# Antibody Fv variants against a Bacillus core-binding domain protein

The binder covered a mostly helical surface on a core-binding (CB) domain-containing protein from Bacillus. Aromatic and aliphatic side chains lay there among polar and charged ones, and a short stretch of loop completed the site. All structures and binding outcomes described here were predicted by computation, and none came from an assay.

Target sequence, possibly a single domain of the protein: MYKIVMQEFLDDRELRNLSKHTLKSYKEILKRFESFCVNKGIFDTDKVTSKVAKEFFIYCKHELKNSISTINEKNRTLKVYFKYLEEGIVEENPFKKIKFSKEDTITDVLTDE

Starting Fv: VH: EVQLVESGGGLVQPGGSLKLSCAASGFTSIFIWDNWVRQAPGKGLEWVARIQSSFFGGDTYYADSVKDRFTISRDDSKNTAYLQMNNLKTEDTAVYYCARNNPQTYLPAAYWGQGTLVTVSS VL: QTVVTQEPSLTVSPGGTVTLTCGSSTGDVGDLHVANWVQQKPGQAPRGLIGSTDSRQSGTPARFSGSLLGGKAALTLSGVQPEDEAEYYCLLFQPGSAVFGGGTKLTVL

Predicted starting complex, target first:
């Protein structure tokens, strides 16, 4: 189940001396992703596909209005989490091939139409 | 100012068919998840079916009590959900509500219409 | 087949605190299900209160809070008002389905 696995991961990261602020950020990102998956009908981490991972970032951008910086932070956290899960829970990290987005500039925004 | 409006309820005999509509207005999200929920007279709420928008592939789910008799569908361009009810039984008599998610809070039944009455009686 | 269990009725004085619970026949709510809360006043359509265990709708008063408690979902009302008299339904999500509890009738005396 999501909660047991998430707590094991957070405990592992605490033992690696991550700060309380970073652990809180990890927990919030993972809870948001869990809620997204459950609402899609996905209740097990081994059922998360790369399609689901991409859909989550589309949701973050368009529904949550997250900045590129925020989306990249979530991508980093989820890549780390699912790499941890590759040690016996999932076959392949569904976030492995998801690229980081380049930050927009004012010039890029004006010229991208 | 968001609104859900159900229509298509009425009196029908057992074995008959009826199609309900749920028209949505004022919503801007494409992360849409519509439910049909029914309430028999004097009883509690019973989840019936749900459908996700085409972004999620239009996935559908049904309560066991209505599986193979009811079909939920959506027209994304009209922002409207439908419930086709076939082989109706007297125990299907209820007020039928449509309810829509709030994608920010993940509440699957955040917004509700006023309901439409379906009476199955011989 | 999942059975979702809620107290049939509870009574609280105005200004008091009450906690409604929501249990599942299949196991701990936080492990197997995601809990949601819906309010229905007599003669009215239901209204959503709380999603994903503890996330309030924008119109839900702050006196309503959601949590997990001893393997059940919990809805706590602190500083109860007379207009909180209603039926409260727990909605549990599970793979491929959703199940309402029987509802708790809250009486404010």
């Amino acid at each position: 189940m999501y909660k047991i696995v998430m707590q094991e991961f957070l405990d592992d990261r605490e033992l690696r001396n991550l700060s309380k602020h970073t652990l809180k950020s990890y927990k919030e990102i993972l809870k948001r992703f869990e809620s997204f998956c459950v609402n899609k009908g996905i209740f097990d981490t081994d059922k998360v596909t790369s399609k689901v991972a991409k859909e989550f970032f589309i949701y973050c951008k368009h529904e949550l209005k997250n900045s590129i910086s925020t989306i990249n932070e979530k991508n980093r956290t989820l890549k780390v989490y699912f790499k941890y899960l590759e040690e016996g829970i999932v076959e392949e990290n569904p976030f492995k091939k998801i690229k980081f987005s380049k930050e927009d500039t004012i010039t890029d925004v004006l010229t991208d139409e | 100012e968001v609104q859900l409006v159900e229509s298509g309820g009425g009196l029908v005999q057992p074995g008959g068919s009826l199609k309900l509509s749920c028209a949505a207005s004022g919503f801007t999200s494409i992360f849409i998840w519509d439910n049909w929920v029914r309430q028999a007279p004097g009883k509690g709420l019973e989840w019936v079916a749900r459908i996700q928008s085409s972004f999620f592939g239009g996935d559908t789910y049904y309560a066991d009590s209505v599986k193979d008799r009811f079909t939920i569908s959506r027209d994304d361009s009209k922002n409207t959900a439908y419930l086709q009810m076939n082989n109706l039984k007297t125990e299907d008599t209820a007020v039928y509500y449509c309810a829509r998610n709030n994608p920010q809070t993940y509440l699957p039944a955040a917004y509700w219409g006023q309901g439409t009455l379906v009476t199955v009686s011989s | 087949q999942t059975v979702v269990t809620q107290e049939p009725s509870l009574t609280v004085s105005p200004g008091g605190t009450v906690t409604l619970t929501c249990g599942s026949s299949t196991g701990d709510v936080g492990d197997l299900h995601v809990a949601n809360w819906v309010q229905q006043k007599p003669g009215q359509a239901p209204r959503g209160l709380i999603g994903s265990t503890d996330s309030r709708q924008s119109g839900t008063p702050a006196r309503f809070s959601g949590s997990l408690l001893g393997g059940k979902a919990a809805l706590t009302l602190s500083g109860v008002q007379p207009e909180d008299e209603a039926e409260y339904y727990c909605l549990l999500f599970q793979p491929g389905s959703a199940v309402f509890g029987g509802g708790t009738k809250l009486t404010v005396l």

Residues are numbered sequentially along each chain, with no antibody numbering scheme, and the binder's are marked heavy or light. Each candidate was built on the best design up to that point, called the reference, and compared with it.

## Heavy Phe56 to Trp

Heavy Phe56, in CDR-H2, rested against target Phe36 and Lys40. Put simply, the swap to Trp left the binder predicted to hold on about as tightly as before.

Trp kept both partners and added a backbone hydrogen bond to target Lys40, while light Asp54 lost its salt bridge to target Lys31. Either aromatic ring apparently served this patch. The reference kept Phe.

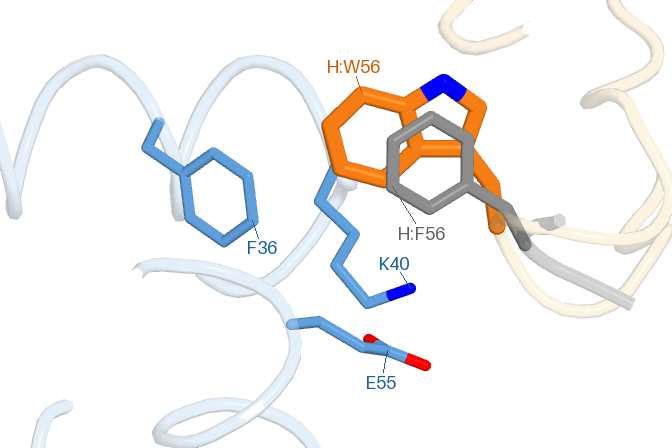
Heavy Phe56 to Trp, with the old side chain in gray, the new one in orange, and target Phe36, Lys40 and Glu55 in blue. Dashes in these pictures mark polar contacts in a single prediction; the text counts only contacts that most of the models share.

## Heavy Phe31 to Pro

In CDR-H1, heavy Phe31 lay across target Ile58, Tyr59 and Glu63. The takeaway for Pro at this position was that predicted binding deteriorated sharply.

The candidate could not be placed reliably on the target and was set aside. Proline offers far less surface than a phenyl ring and restricts the backbone, so lost packing and a distorted loop were both plausible causes.

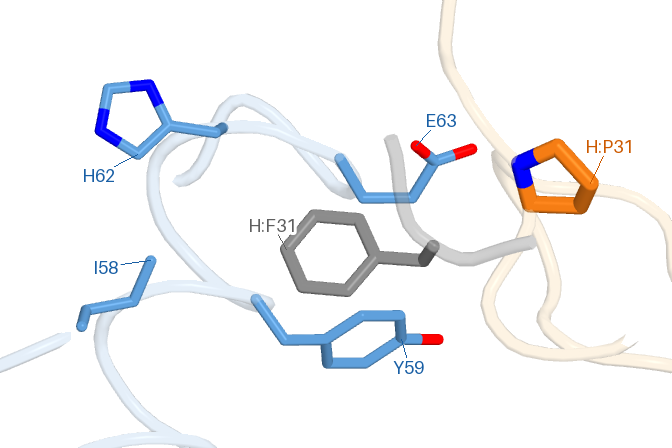
Heavy Phe31 to Pro, laid onto the earlier design's pose, with target Ile58, Tyr59, His62 and Glu63.

## Heavy Phe55 to Lys

Heavy Phe55, in CDR-H2, leaned on target Glu55 and Ile58. There was reason to expect that Lys in its place made binding much weaker.

No dependable bound structure emerged, and Phe stayed. A long, charged side chain may have been costly beside the nonpolar target Ile58, though the contacts did not explain why the nearby glutamate failed to compensate.

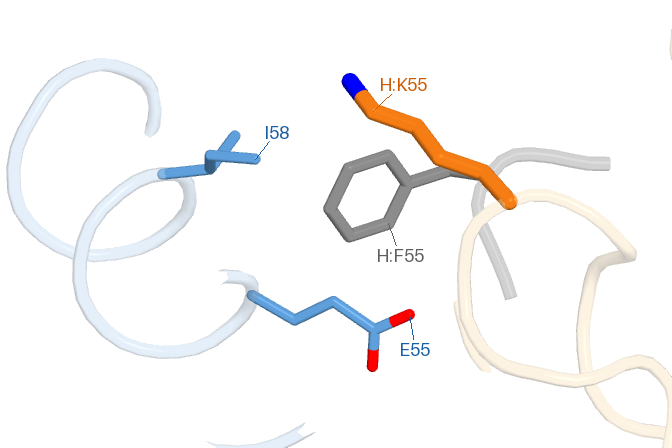
Heavy Phe55 to Lys, beside target Glu55 and Ile58.

## Heavy Gln52 to Arg

Heavy Gln52, also in CDR-H2, only grazed target Asn39 and Lys40. In short, with Arg there the binder was predicted to stick far less tightly.

Its position on the target became uncertain, and the swap was dropped. Arginine probably brought too much length, or an unwelcome positive charge, close to target Lys40.

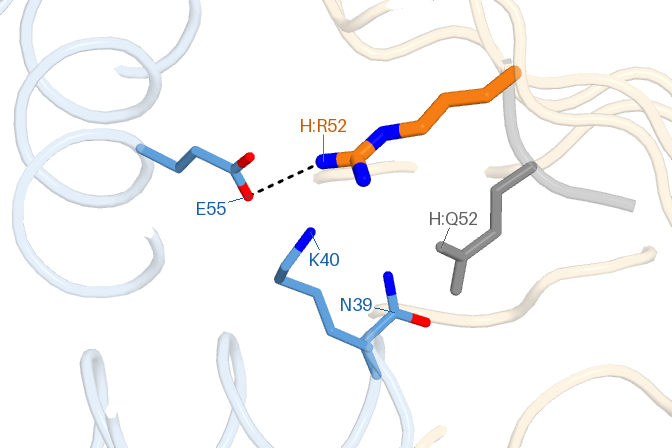
Heavy Gln52 to Arg, with target Asn39, Lys40 and Glu55.

## Heavy Phe55 to Ser

This candidate replaced the heavy Phe55 ring, which met target Glu55 and Ile58, with a small polar serine. The upshot was that computed binding held roughly steady.

Ser merely brushed target Glu55. Heavy Phe56 gained a backbone hydrogen bond to target Lys40, and the salt bridge from light Asp54 to target Lys31 disappeared. The ring seemed dispensable, suggesting that the earlier penalty came from what lysine introduced. The reference was unchanged.

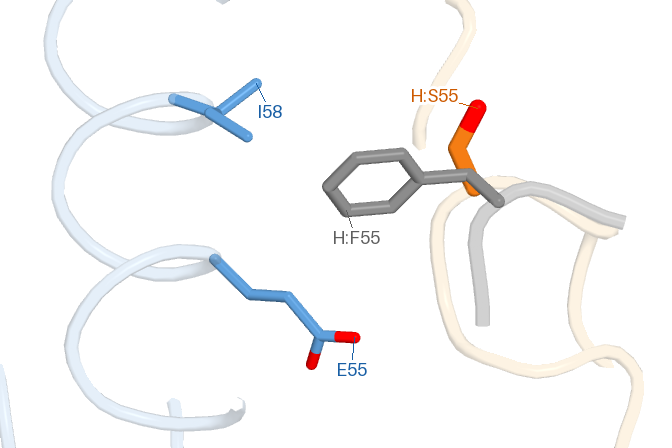
Heavy Phe55 to Ser, beside target Glu55 and Ile58.

## Heavy Pro103 to Phe

Heavy Pro103, in CDR-H3, made a backbone hydrogen bond to target Tyr59 and sat against target Glu63. Swapping it for Phe was expected to make binding weaker.

The modelled complex was too uncertain to show new contacts. The loop may have needed proline's rigidity or compact shape, and Pro was retained.

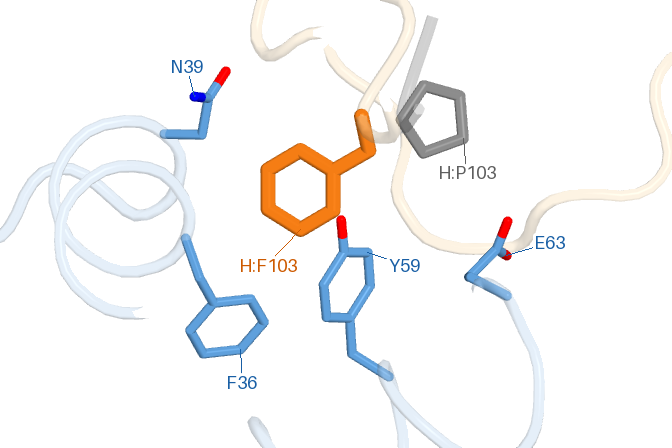
Heavy Pro103 to Phe, with target Phe36, Asn39, Tyr59 and Glu63.

## Light Pro95 to Glu

Light Pro95, in CDR-L3, touched Phe43 in the target's loop. Simply put, the Glu candidate was predicted to stick about as well as the reference.

Glu still lay against target Phe43, perhaps using its methylene groups while leaving the charge in solvent. The swap was not carried forward.

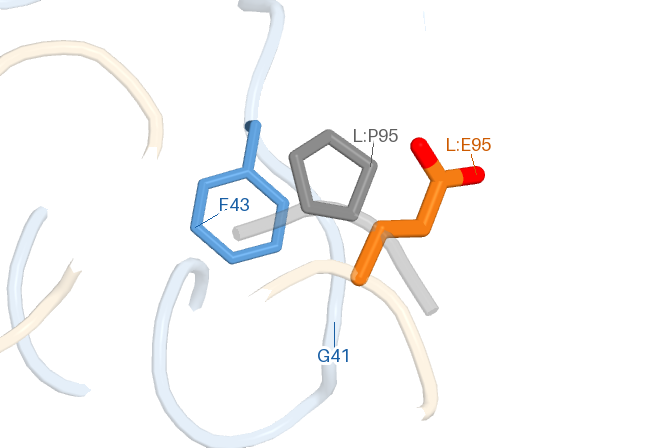
Light Pro95 to Glu, near target Gly41 and Phe43.

## Light Pro95 to Leu

The same light Pro95, next to target Phe43, was changed to Leu. The takeaway here was that predicted binding deteriorated.

No trustworthy pose was obtained, and Pro remained. Leucine would ordinarily suit an aromatic neighbour. Its branched shape may have fitted less well than Pro or Glu, but the contacts left this unresolved.

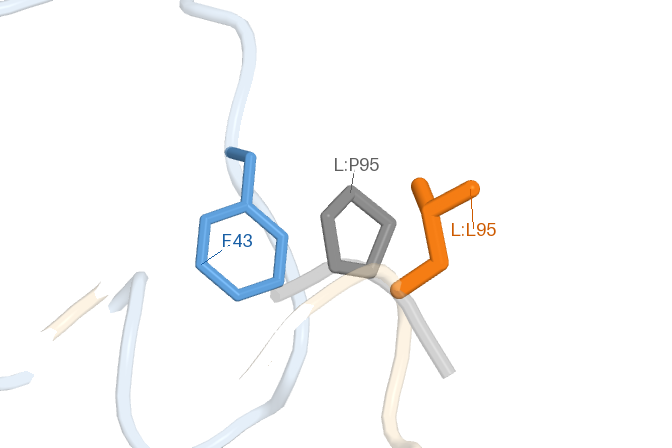
Light Pro95 to Leu, beside target Phe43.

## Heavy Ser29 to Asn

Heavy Ser29, in CDR-H1, formed a hydrogen bond with target Glu63. There was reason to expect weaker binding with Asn in its place.

This candidate had no well-defined placement and was not kept. Asn can also donate a hydrogen bond, but its larger amide may not have matched the geometry of the short hydroxyl.

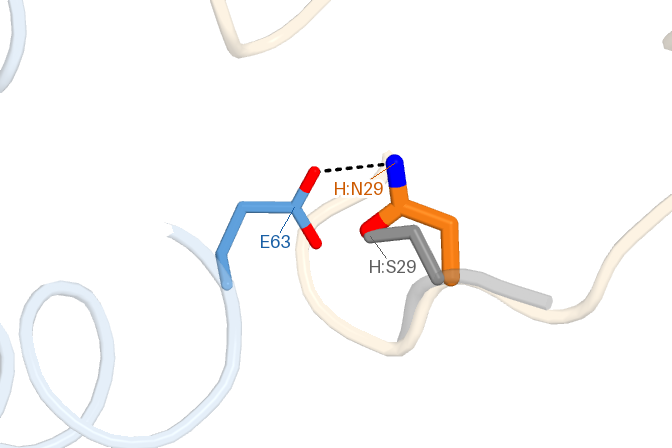
Heavy Ser29 to Asn, beside target Glu63.

## Heavy Tyr106 to Leu

Heavy Tyr106, in CDR-H3, nestled among target Arg32, Ser35, Phe36, Asn39 and Tyr59, hydrogen bonding to the arginine and the tyrosine. Put simply, the swap to Leu was predicted to make the binder stick more tightly.

Leu contacted target Ser35, Phe36 and Tyr59 and made a backbone hydrogen bond to target Asn39. The old residue's hydrogen bonds were gone, as was one from heavy Gln104 to target Glu63. A smaller nonpolar side chain probably seated well enough to outweigh those losses. This candidate became the reference.

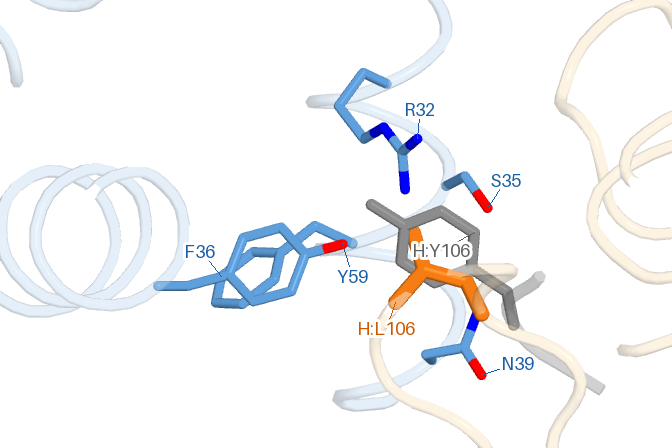
Heavy Tyr106 to Leu, among target Arg32, Ser35, Phe36, Asn39 and Tyr59.

## Heavy Leu106 to Lys

Heavy Leu106, with its packing against target Ser35, Phe36 and Tyr59 and its backbone bond to target Asn39, was next swapped for Lys. The result was a steep decline in predicted binding.

The bound arrangement could not be modelled with confidence. Lys likely forced a positive charge into an aromatic patch near target Arg32. Leu stayed.

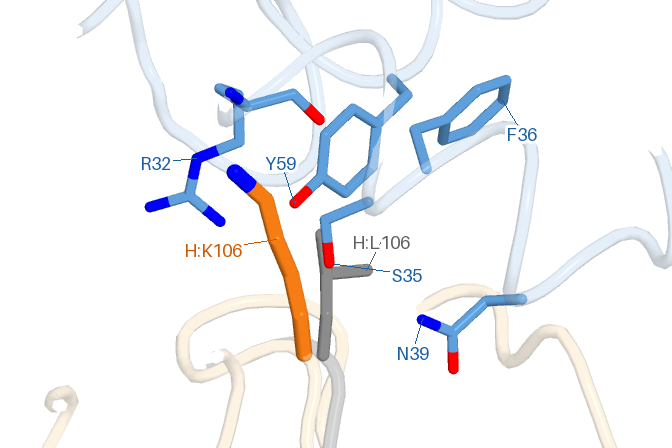
Heavy Leu106 to Lys, laid onto the earlier design's pose, with target Arg32, Ser35, Phe36, Asn39 and Tyr59.

## Light His33 to Trp

Light His33, in CDR-L1, had no consistent contact with the target. Replacing it with Trp was expected to make binding much weaker.

Trp found no steady partner either, while heavy Arg50 lost a hydrogen bond to the backbone of target Asn39. The bulky indole may have displaced neighbouring loops, although direct contacts did not account for so large an effect. His was retained.

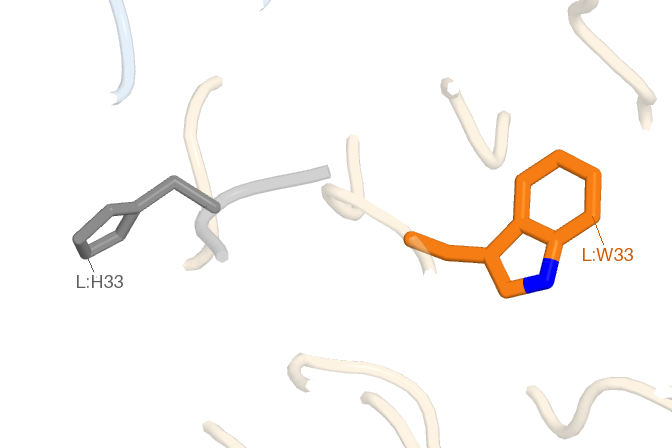
Light His33 to Trp, with the old binder laid onto the new pose and no target residue close enough to be drawn.

## Light Phe93 to Leu

Light Phe93, in CDR-L3, pressed against target Val38, Asn39 and Phe43. In plain terms, Leu there gave a binder predicted to hold the target more tightly.

In this comparison Leu kept the contacts with target Val38 and Asn39, and heavy Ile30 gained a backbone hydrogen bond to target Glu63. Trimming the side chain may have let the whole Fv settle more favorably. The swap joined heavy Leu106 in the new reference.

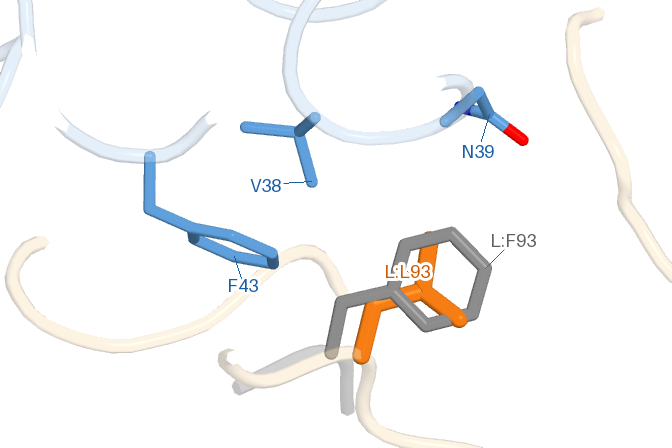
Light Phe93 to Leu, with target Val38, Asn39 and Phe43.

## Heavy Trp33 to Val

Heavy Trp33, in CDR-H1, lay against target Asn39. The takeaway for the swap to Val was that computed binding improved.

Val still reached target Asn39. Heavy Phe55 gained packing with target Phe36 and Glu55, while heavy Phe56 exchanged its contact with target Glu55 for one with target Asn39. The hydrogen bonds from heavy Ile30 to target Glu63 and from heavy Arg50 to target Asn39 were lost. Removing the indole plausibly gave the CDR-H2 rings room to pack better. This candidate became the reference.

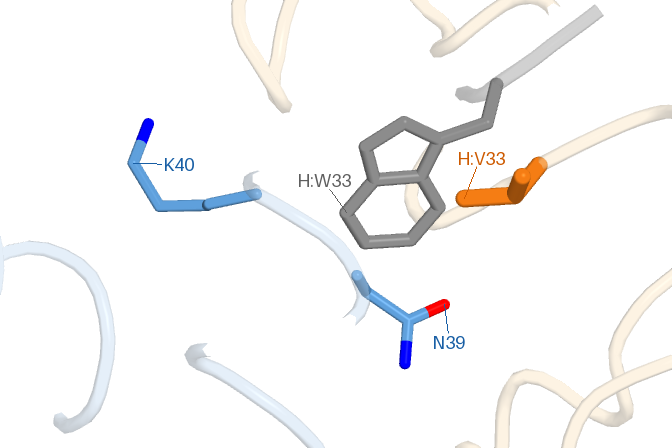
Heavy Trp33 to Val, beside target Asn39 and Lys40.

## Heavy Pro103 to Asn

In this reference, heavy Pro103 engaged target Tyr59 through a backbone hydrogen bond. There was reason to expect that Asn there made binding weaker.

Asn preserved that bond, lay against target Tyr59 and Glu63, and hydrogen bonded to the latter. Heavy Ile30 and Phe31 also gained contacts. However, packing was lost between heavy Val33 and target Asn39, heavy Gln52 and target Lys40, and heavy Phe55 and target Phe36. Taken with the Phe candidate, this suggested that proline's hold on loop shape mattered more than extra local contacts. Pro stayed.

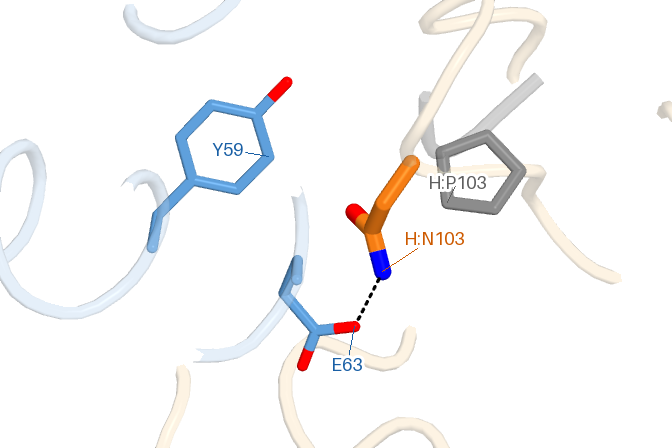
Heavy Pro103 to Asn, with target Tyr59 and Glu63.

## Light Thr53 to Glu

Light Thr53, in CDR-L2, made only glancing contact with target Lys3. Put simply, Glu left the predicted grip about where it had been.

Glu lay along target Lys3 and formed a salt bridge with it, but light Ser52 lost its backbone hydrogen bond to the same lysine. The changes may have cancelled, and exposed salt bridges often add little. The reference kept Thr.

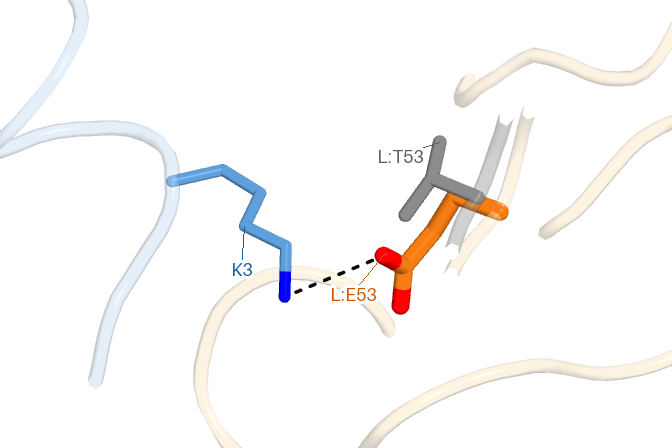
Light Thr53 to Glu, beside target Lys3.

## Heavy Trp33 to Val, heavy Tyr106 to Leu and light Phe93 to Leu together

The best design overall carried these swaps. Its predicted binding was far better than that of the starting Fv, and its interface was modelled with confidence.

Final Fv: VH: EVQLVESGGGLVQPGGSLKLSCAASGFTSIFIVDNWVRQAPGKGLEWVARIQSSFFGGDTYYADSVKDRFTISRDDSKNTAYLQMNNLKTEDTAVYYCARNNPQTLLPAAYWGQGTLVTVSS VL: QTVVTQEPSLTVSPGGTVTLTCGSSTGDVGDLHVANWVQQKPGQAPRGLIGSTDSRQSGTPARFSGSLLGGKAALTLSGVQPEDEAEYYCLLLQPGSAVFGGGTKLTVL

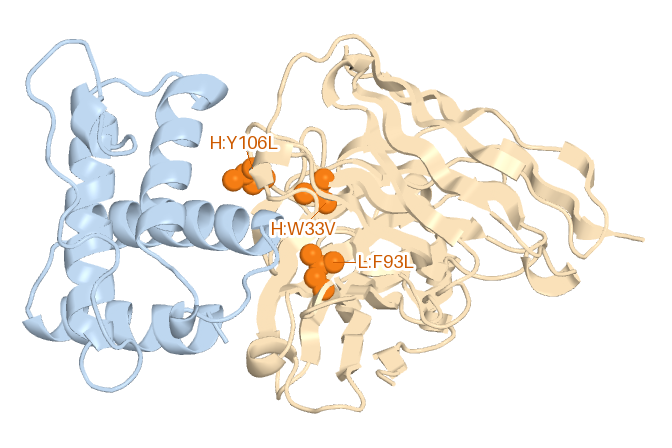
The whole final complex, with the target in pale blue, the binder in pale orange, and side chains that differ from the start as orange spheres.

The predictions favored modest aliphatic side chains around target Phe36, Asn39 and Tyr59. Leu at heavy 106 and Val at heavy 33 each outranked a larger aromatic residue. So did Leu at light 93, although its exact partners were less certain, since the final model placed it against target Phe43.

Around that core, the predictions favored keeping heavy Phe31 against target Tyr59 and Glu63, the short hydroxyl of heavy Ser29 at that glutamate, and the rigid heavy Pro103. Heavy Asn101 and Gln104 and light Ser52, Asp54 and Ser55 supplied polar contacts but were never varied. Heavy 56 accepted Phe or Trp, heavy 55 tolerated Ser, and light 53 and 95 took Glu with no clear predicted gain.

The predictions argued against positive charge at heavy 52, 55 and 106, against Pro at heavy 31, and against Leu at light 95 or Trp at light 33. Overall, they favored a compact nonpolar fit at the centre of the site, with loop shapes preserved, over added bulk or extra polar contacts.